Client: The target is a DUF596 domain-containing protein: MLLCCRDSEEFKEIVEWSQGLAVDALWLSVCKTFSCEGYNDRKRIFLQVLAELILEGRVFLANGDRLKGDVVEQIAAFDSAWPAEQDTDEALFWITKDGVSWVPGGLVWVYKDGTEVWT

The starting antibody Fv, numbered sequentially along each of its heavy (HC) and light (LC) chains, is: VH: QVQLPESGPRLVKPSETLSLTCSVSGESISSDDYSWTWIRQHPGKGLEWIGNIRSDGTTYYSPSLKTRLTISIDTSKNQFYLRLNSATAADTAVYYCARRSSKYDGRPGGHIGMDVWGQGTTVTVSS VL: DIVMTQSPLSLPVTPGEPASISCRSSQSEDLQNLVHFYDWYLQKPGQSPQLLIYLASRRFSGVPDRFSGSGSGTYFTLKISRVEAEDVGVYYCMQVWKLTYTFGQGTKVEIK

Predicted starting complex, target first:
């Protein structure tokens, strides 16, 4: 599995494609960039990219308010809530096929000047 | 200055409950930036994590201790607590409380880790 | 069940020389590309532990720049470029994985 974090070209491509956009765009960018990888590998890569963005201060997660807990807790919440592949809606990342919203929080992009883009 | 003195009985009999208090001074325990941690160190051994609690009551426990362990918090007293049921000689250790910071947003001064520790208190489980 | 294995367990040093401590996680190889939730702590004689390094490589405030952390996957290293007498004590690595915190067994650093 490729190291998707830090200075990788894949990480830069994913950020360029998804910057300023919602969490579903981040997922789709991972899926496009790693299209030859299996679903579970793409999930792990997504969580790695998300953790790196939070650690670098480029995003934070919010559900009305900023999510509580540190990056470890927030990634664990995503991992725990993530539905089985057969239950996911291909077009609506946020919702299972049964219409259940599962995502713990949405992305807020943070820029060097302190500007926040709420998605 | 933030300080985290531990207190409680230094001798506990086998099968009884080991109970400790961590008193937080110099800041509010209610901050969303922190979680509050218990760690122990057995005689001549290394550090062992026991569990964490946030001010909203959310807890995370060591799997090895979970069935006997309760961590609780009282924000009005600025204290958090350790309760370990059915104590045995294997629970003899120095017990520390610590602050785990979650002040990370990529800005100067931010970090993630156990950045403030108490002085530790020795608890002996013996008849 | 994660086990963190440190090497060496005892490290006698001469002041002014470099020192290196390694830590290995028993996590599977498919975690080699995970975010590095690793800390390093120092417990000086008679004192409580203190944070040195967090997130595998970031120095905590006030920690001298002679301390550096690095690593990837399940293998992590703490380096002291030039050991000083005040650096003696027991060094612990720690991993956080799925909300479980695991310390290494410690490396005792002492002056020859």
């Amino acid at each position: 599995m490729l190291l998707c974090c830090r200075d990788s070209e894949e990480f830069k491509e994913i950020v360029e494609w998804s910057q300023g956009l919602a969490v579903d765009a981040l997922w789709l960018s991972v899926c496009k960039t790693f299209s030859c990888e299996g679903y579970n590998d793409r999930k792990r890569i997504f969580l790695q990219v998300l953790a790196e963005l939070i650690l670098e201060g480029r995003v934070f997660l919010a559900n009305g308010d900023r999510l509580k807990g540190d990056v470890v807790e927030q990634i664990a919440a995503f991992d725990s809530a993530w539905p089985a592949e057969q239950d996911t809606d291909e077009a609506l990342f946020w919702i299972t096929k049964d219409g259940v919203s599962w995502v713990p929080g949405g992305l807020v992009w943070v820029y060097k000047d302190g500007t926040e883009v709420w998605t | 200055q933030v300080q985290l003195p531990e207190s409680g009985p230094r001798l506990v009999k086998p099968s009884e409950t080991l109970s400790l208090t961590c008193s937080v001074s110099g800041e509010s325990i209610s901050s969303d930036d922190y979680s509050w941690t218990w760690i122990r160190q057995h005689p001549g051994k290394g550090l062992e994590w026991i569990g964490n609690i946030r001010s909203d009551g959310t807890t995370y426990y060591s799997p090895s201790l979970k069935t006997r362990l309760t961590i609780s918090i009282d924000t009005s007293k600025n204290q958090f607590y350790l309760r370990l049921n059915s104590a045995t000689a294997a629970d003899t250790a120095v017990y520390y409380c610590a602050r785990r910071s979650s002040k990370y947003d990529g800005r100067p001064g931010g970090h993630i880790g156990m950045d403030v520790w108490g002085q530790g208190t020795t608890v002996t489980v013996s008849s | 069940d994660i086990v963190m294995t440190q090497s060496p367990l005892s490290l006698p040093v001469t002041p002014g020389e470099p020192a290196s401590i390694s830590c290995r996680s028993s996590q599977s190889e498919d975690l080699q590309n995970l975010v590095h939730f690793y800390d390093w702590y120092l417990q000086k004689p008679g004192q409580s532990p203190q944070l040195l390094i967090y997130l595998a490589s970031r120095r905590f405030s006030g920690v001298p720049d002679r301390f550096s952390g690095s690593g990837s996957g399940t293998y992590f290293t703490l380096k002291i470029s030039r050991v000083e007498a005040e650096d003696v004590g027991v060094y612990y690595c720690m991993q956080v994985w799925k909300l479980t915190y695991t310390f290494g067994q410690g490396t005792k650093v002492e002056i020859k």

Consultant: All structures and binding changes here come from a computational model, not from measurement.

Client: Does HC Y60G + LC L99Y make the association with the target less stable?

Consultant: Yes, it is predicted to be less stable. HC Y60 hydrogen-bonds to and rests against target E73, while glycine does neither. LC Y99 bonds to that glutamate's backbone but gives up leucine's contacts with target V72 and A76, and the binder shifts. The starting design remains the running best.

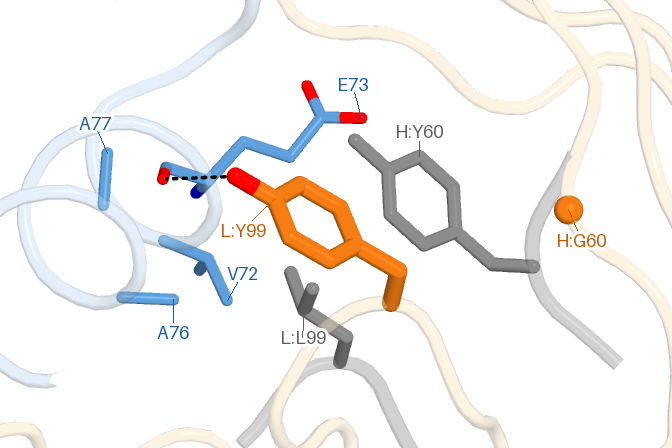
HC Y60G + LC L99Y near target V72, E73 and A76, with old side chains gray, new ones orange and target residues blue. Dashes in these pictures mark polar contacts in a single prediction; only those that persist from model to model count as bonds in the text.

Client: Would HC D105W + HC G106K be a gain or a loss for binding?

Consultant: Neither, in the model, so the running best stays. Both original residues only graze the target. The binder shifts, with HC W105 against target R66 and HC R54 against target G69, while HC K106 finds no lasting partner. Added contact need not bring a benefit.

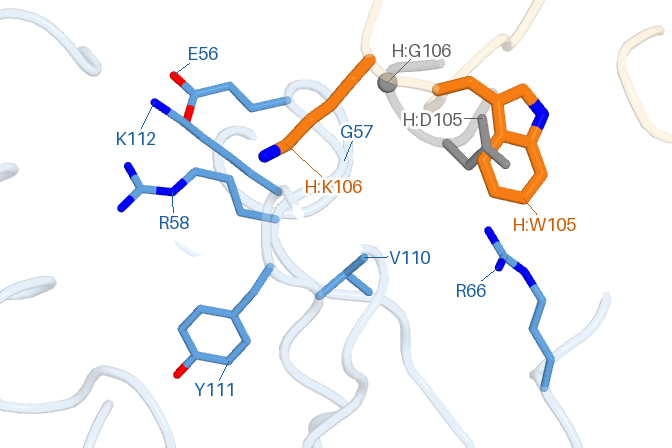
HC D105W + HC G106K near target E56, G57 and R66.

Client: Is LC L34I + LC R58F a gain-of-affinity mutant?

Consultant: No, it reduces predicted affinity. LC L34 lies against target Q48, whereas isoleucine only brushes target R44. LC R58F trades a salt bridge with target E56 for contact with target R6. These losses apparently outweigh HC I112 newly meeting target V71.

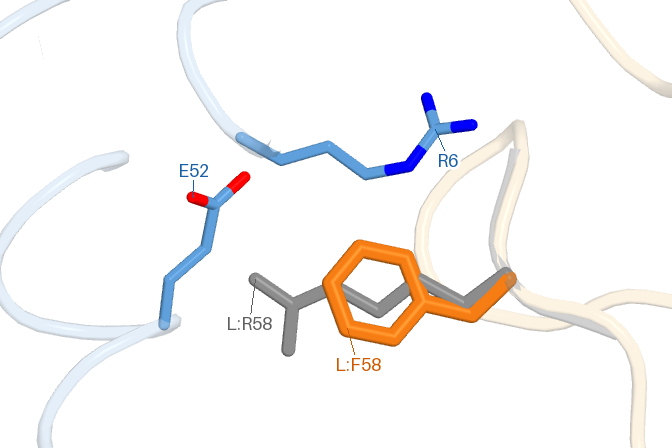
LC R58F near target R6 and E52, with the old binder overlaid on the new pose.

Client: Is HC D32W + HC S102R expected to keep, gain or lose binding?

Consultant: It is expected to lose a great deal. Originally, HC D32 skims target K68 and HC S102 sits against target D70. The larger replacements may not fit, but the mutant cannot be placed reliably, so its contacts offer no explanation.

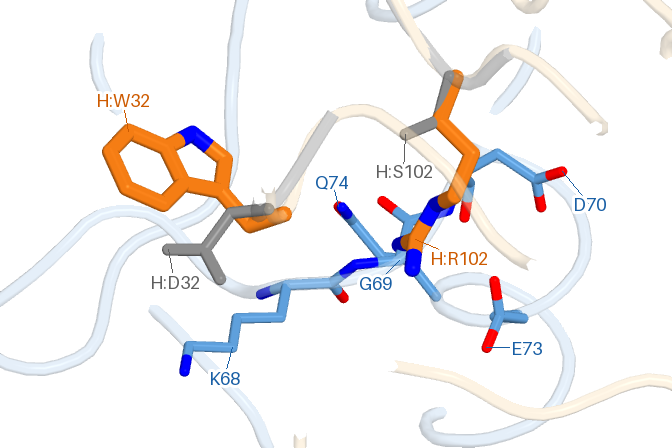
HC D32W + HC S102R overlaid on the earlier pose, near target K68, G69 and D70.

Client: How does binding shift, if at all, with HC G109N + HC H111Y?

Consultant: Predicted binding shifts sharply upward, making this the running best. Neither original CDR-H3 residue holds the target steadily. In a shifted pose, HC N109 hydrogen-bonds to target R66 and the backbone of target L67 and G69, pairs backbones with target V71, and touches target Q74. HC Y111 meets target V72, and HC R107 bonds to the backbone of target L55 and E56. Asparagine's amide both donates and accepts hydrogen bonds, which plausibly suits this target loop, though either mutation could contribute.

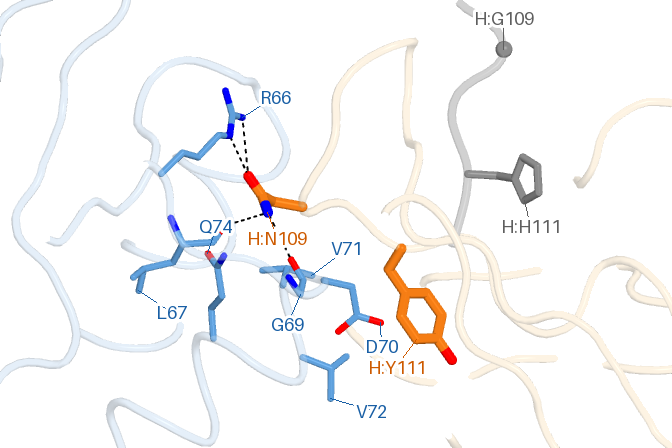
HC G109N + HC H111Y near target R66, L67, G69 and V72, with the old binder overlaid on the new pose.

Client: Does LC K98S + LC L99N make the association less stable?

Consultant: No, modelled stability is about the same, and the running best stands. LC position 98 stays marginal. LC N99 keeps target E73 but releases target V72 and A76, and HC Y60 loses its hydrogen bond. New bonds from HC R54 and HC S102 to target D70 may compensate.

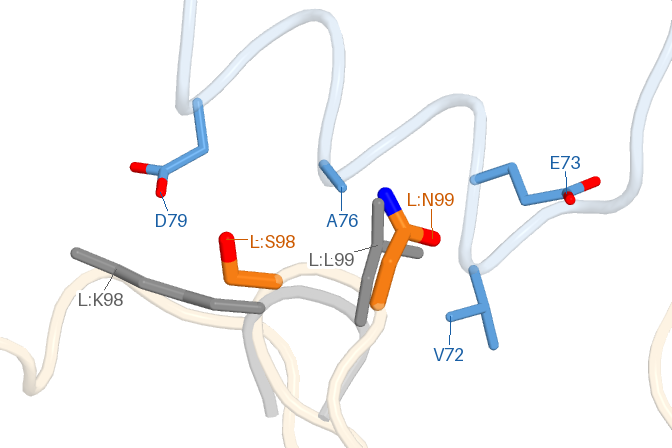
LC K98S + LC L99N near target V72, E73, A76 and D79.

Client: Would LC L31R + LC Q32I be a gain or a loss?

Consultant: A predicted gain, and both mutations join the running best. LC L31 hardly reaches target R44, whereas arginine forms a salt bridge with target D41. LC I32 replaces an unengaged glutamine and nestles against target I45 and Q48. LC L34 also gains target F11 and V49, and LC V35 gains target L55. CDR-L1 seems better matched to this helical surface, where charge borders hydrophobic residues.

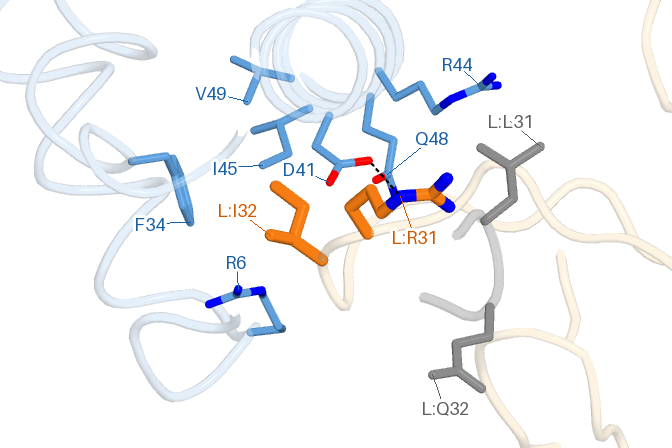
LC L31R + LC Q32I near target D41, I45 and Q48, with the old binder overlaid on the new pose.

Client: Does LC V35I + LC F37M improve affinity?

Consultant: No, computed affinity falls. LC V35 fits against target A51 and L55, but isoleucine makes no stable contact. LC F37 covers target V71 and V72, methionine only the latter. LC L34 also loses target F11 and V49, so poorer hydrophobic packing is a likely cause.

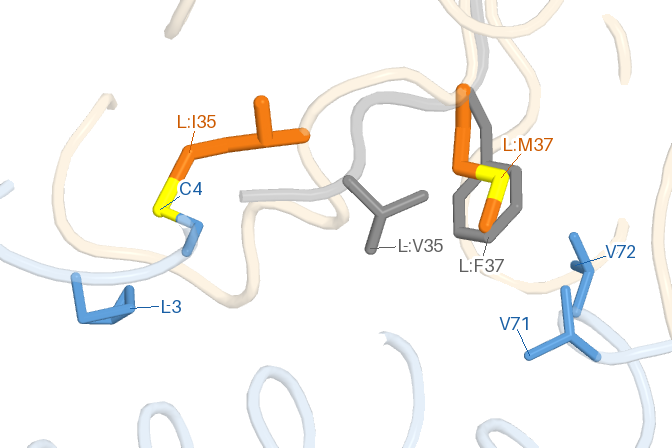
LC V35I + LC F37M near target L3, C4, V71 and V72, with the old binder overlaid on the new pose.

Client: Should I expect HC G110E + LC L34N to keep, gain or lose binding?

Consultant: Expect a large loss. HC G110E exchanges a backbone hydrogen bond with target V71 for contact with target L55, probably a poor neighbor for a charge. LC L34N abandons target F11, Q48, V49 and E52. The binder shifts and gains salt bridges to target D70 and E73, but HC Y104 and LC V35 leave target L55.

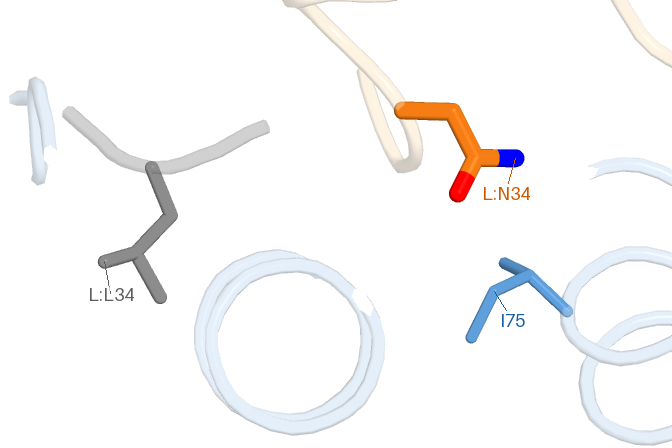
LC L34N near target I75, with the old binder overlaid on the new pose.

Client: Which way, if any, does LC D30L + LC F37M move binding?

Consultant: Downward, by prediction. LC D30 has no persistent contact in the running best, and leucine adds none. LC M37 again lacks phenylalanine's contact with target V71, and LC I32 loses target I45. This suggests the aromatic ring matters, although LC F37M never appears alone.

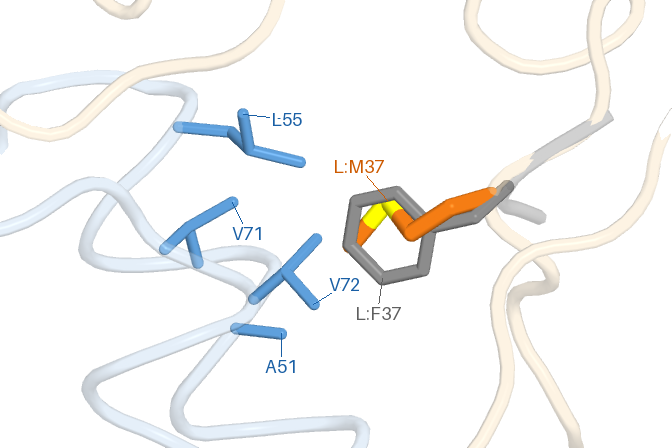
LC F37M near target A51, L55, V71 and V72.

Client: Does LC E29T + LC L34D destabilize the association?

Consultant: Yes, in the model. LC E29T removes only glancing contacts. LC D34 forms a salt bridge with target R44 but leaves leucine's partly hydrophobic patch. The binder moves, LC I32 loses target I45, and LC V35 swaps target L55 for L47, Q48 and I75. The new contacts apparently cannot replace the old packing.

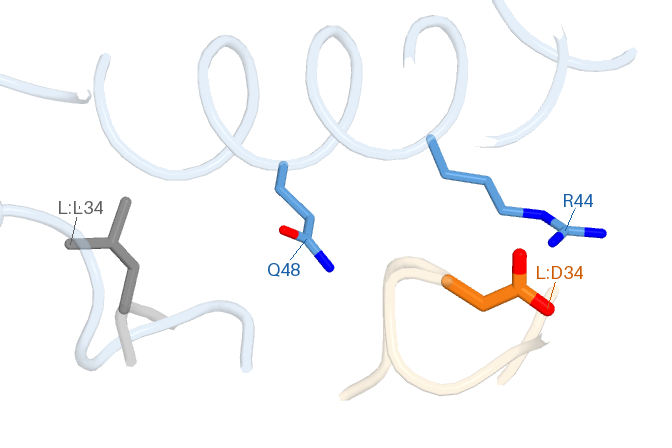
LC L34D near target R44 and Q48, with the old binder overlaid on the new pose.

Client: Would LC N33Q + LC L34N be a gain or a loss?

Consultant: A predicted loss. LC N33 only grazes target R6, while glutamine settles against target I75. However, LC N34 lies against target R44 instead of leucine's patch, again suggesting that this position prefers a nonpolar side chain.

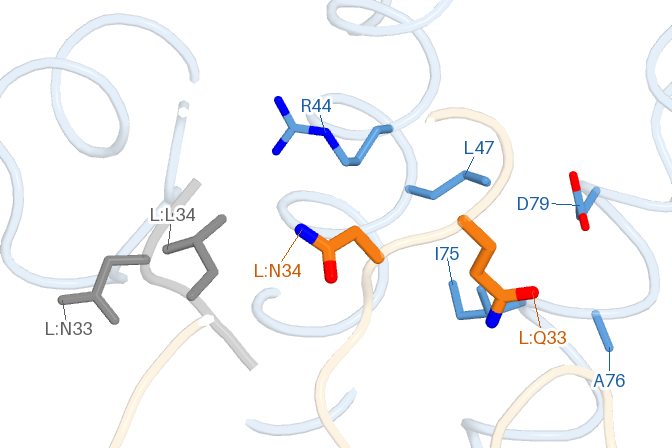
LC N33Q + LC L34N near target R44 and I75, with the old binder overlaid on the new pose.

Client: Is HC R54Y + HC N109Q a gain-of-affinity mutant?

Consultant: No, predicted affinity drops steeply. HC Y54 hydrogen-bonds to target E73 but cannot supply arginine's salt bridge, and HC Y60 loses its bond there. HC Q109 keeps the bonds to target L67 and V71 but loses those to target R66 and G69. Its extra carbon may misplace the amide.

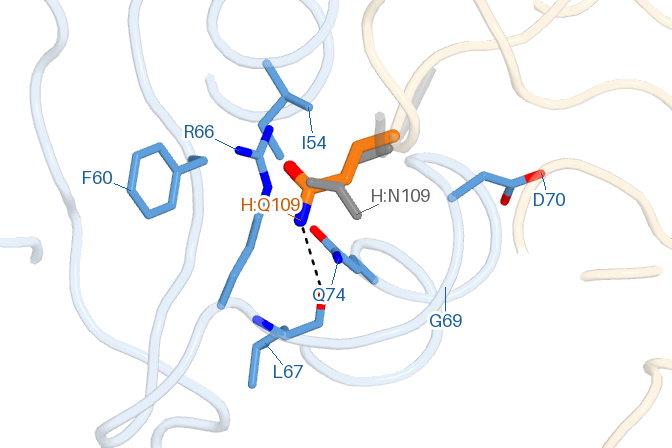
HC N109Q near target R66, L67, G69 and Q74.

Client: Is HC R107G + HC N109S likely to keep, gain or lose binding?

Consultant: It is predicted to lose heavily. Glycine removes HC R107's bond to the target L55 backbone and its contact with target G57. HC S109 retains the backbone pairing with target V71 and bonds to target Q74, but seems too short to bridge target R66, L67 and G69.

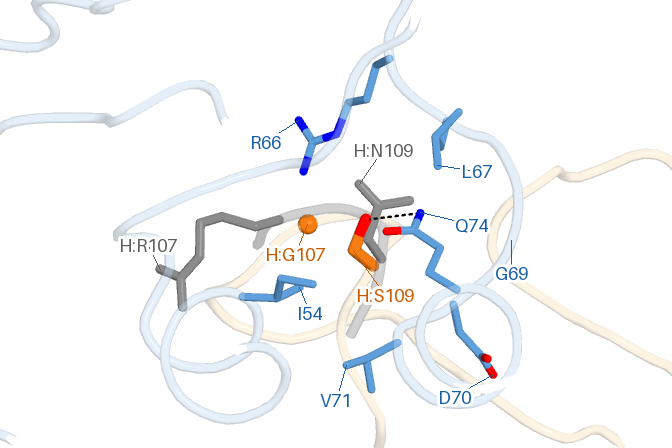
HC R107G + HC N109S near target R66, L67, G69, V71 and Q74.

Client: How does binding shift, if at all, with HC G110V + HC Y111D?

Consultant: Computed binding shifts downward. Valine, like glutamate earlier, loses HC G110's backbone bond to target V71, perhaps because the loop needs glycine's flexibility. HC D111 replaces tyrosine's packing against target V72 with bonds to the backbone of target V71 and V72, but brings a like charge near target D70. HC Y104 and HC R107 also lose their holds on target L55.

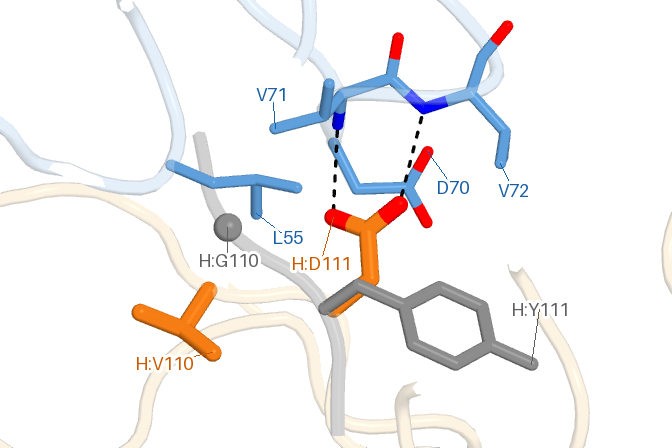
HC G110V + HC Y111D near target L55, D70, V71 and V72.

Client: Which design is best overall?

Consultant: The one carrying HC G109N + HC H111Y + LC L31R + LC Q32I. Its interface is confidently modelled, and it is predicted to bind far better than the start: VH: QVQLPESGPRLVKPSETLSLTCSVSGESISSDDYSWTWIRQHPGKGLEWIGNIRSDGTTYYSPSLKTRLTISIDTSKNQFYLRLNSATAADTAVYYCARRSSKYDGRPNGYIGMDVWGQGTTVTVSS VL: DIVMTQSPLSLPVTPGEPASISCRSSQSEDRINLVHFYDWYLQKPGQSPQLLIYLASRRFSGVPDRFSGSGSGTYFTLKISRVEAEDVGVYYCMQVWKLTYTFGQGTKVEIK

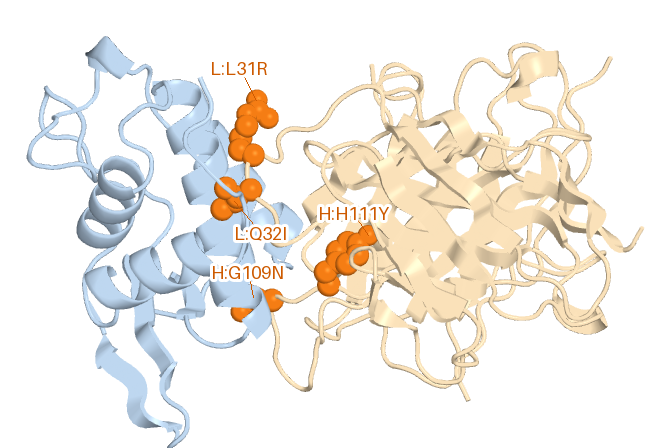
The final complex, with the target pale blue, the binder pale orange and changed side chains as orange spheres.

Client: What does this target want from a binder?

Consultant: Since mutations come in pairs, individual preferences are inferences. Along target R66 to V72, the predictions favor a short amide at HC 109, glycine at HC 110 and tyrosine at HC 111, with HC R107 reaching the target L55 backbone. Positive HC R54 and HC R100 complement target E73 and D70.

On the helices, they favor arginine at LC 31 facing target D41, aliphatic LC I32, L34 and V35 across target F11, I45, V49, A51 and L55, and aromatic LC F37 over target V71 and V72.

They disfavor polar residues at LC 34, a longer or shorter side chain at HC 109, replacing HC G110, and bulk or negative charge beside target D70.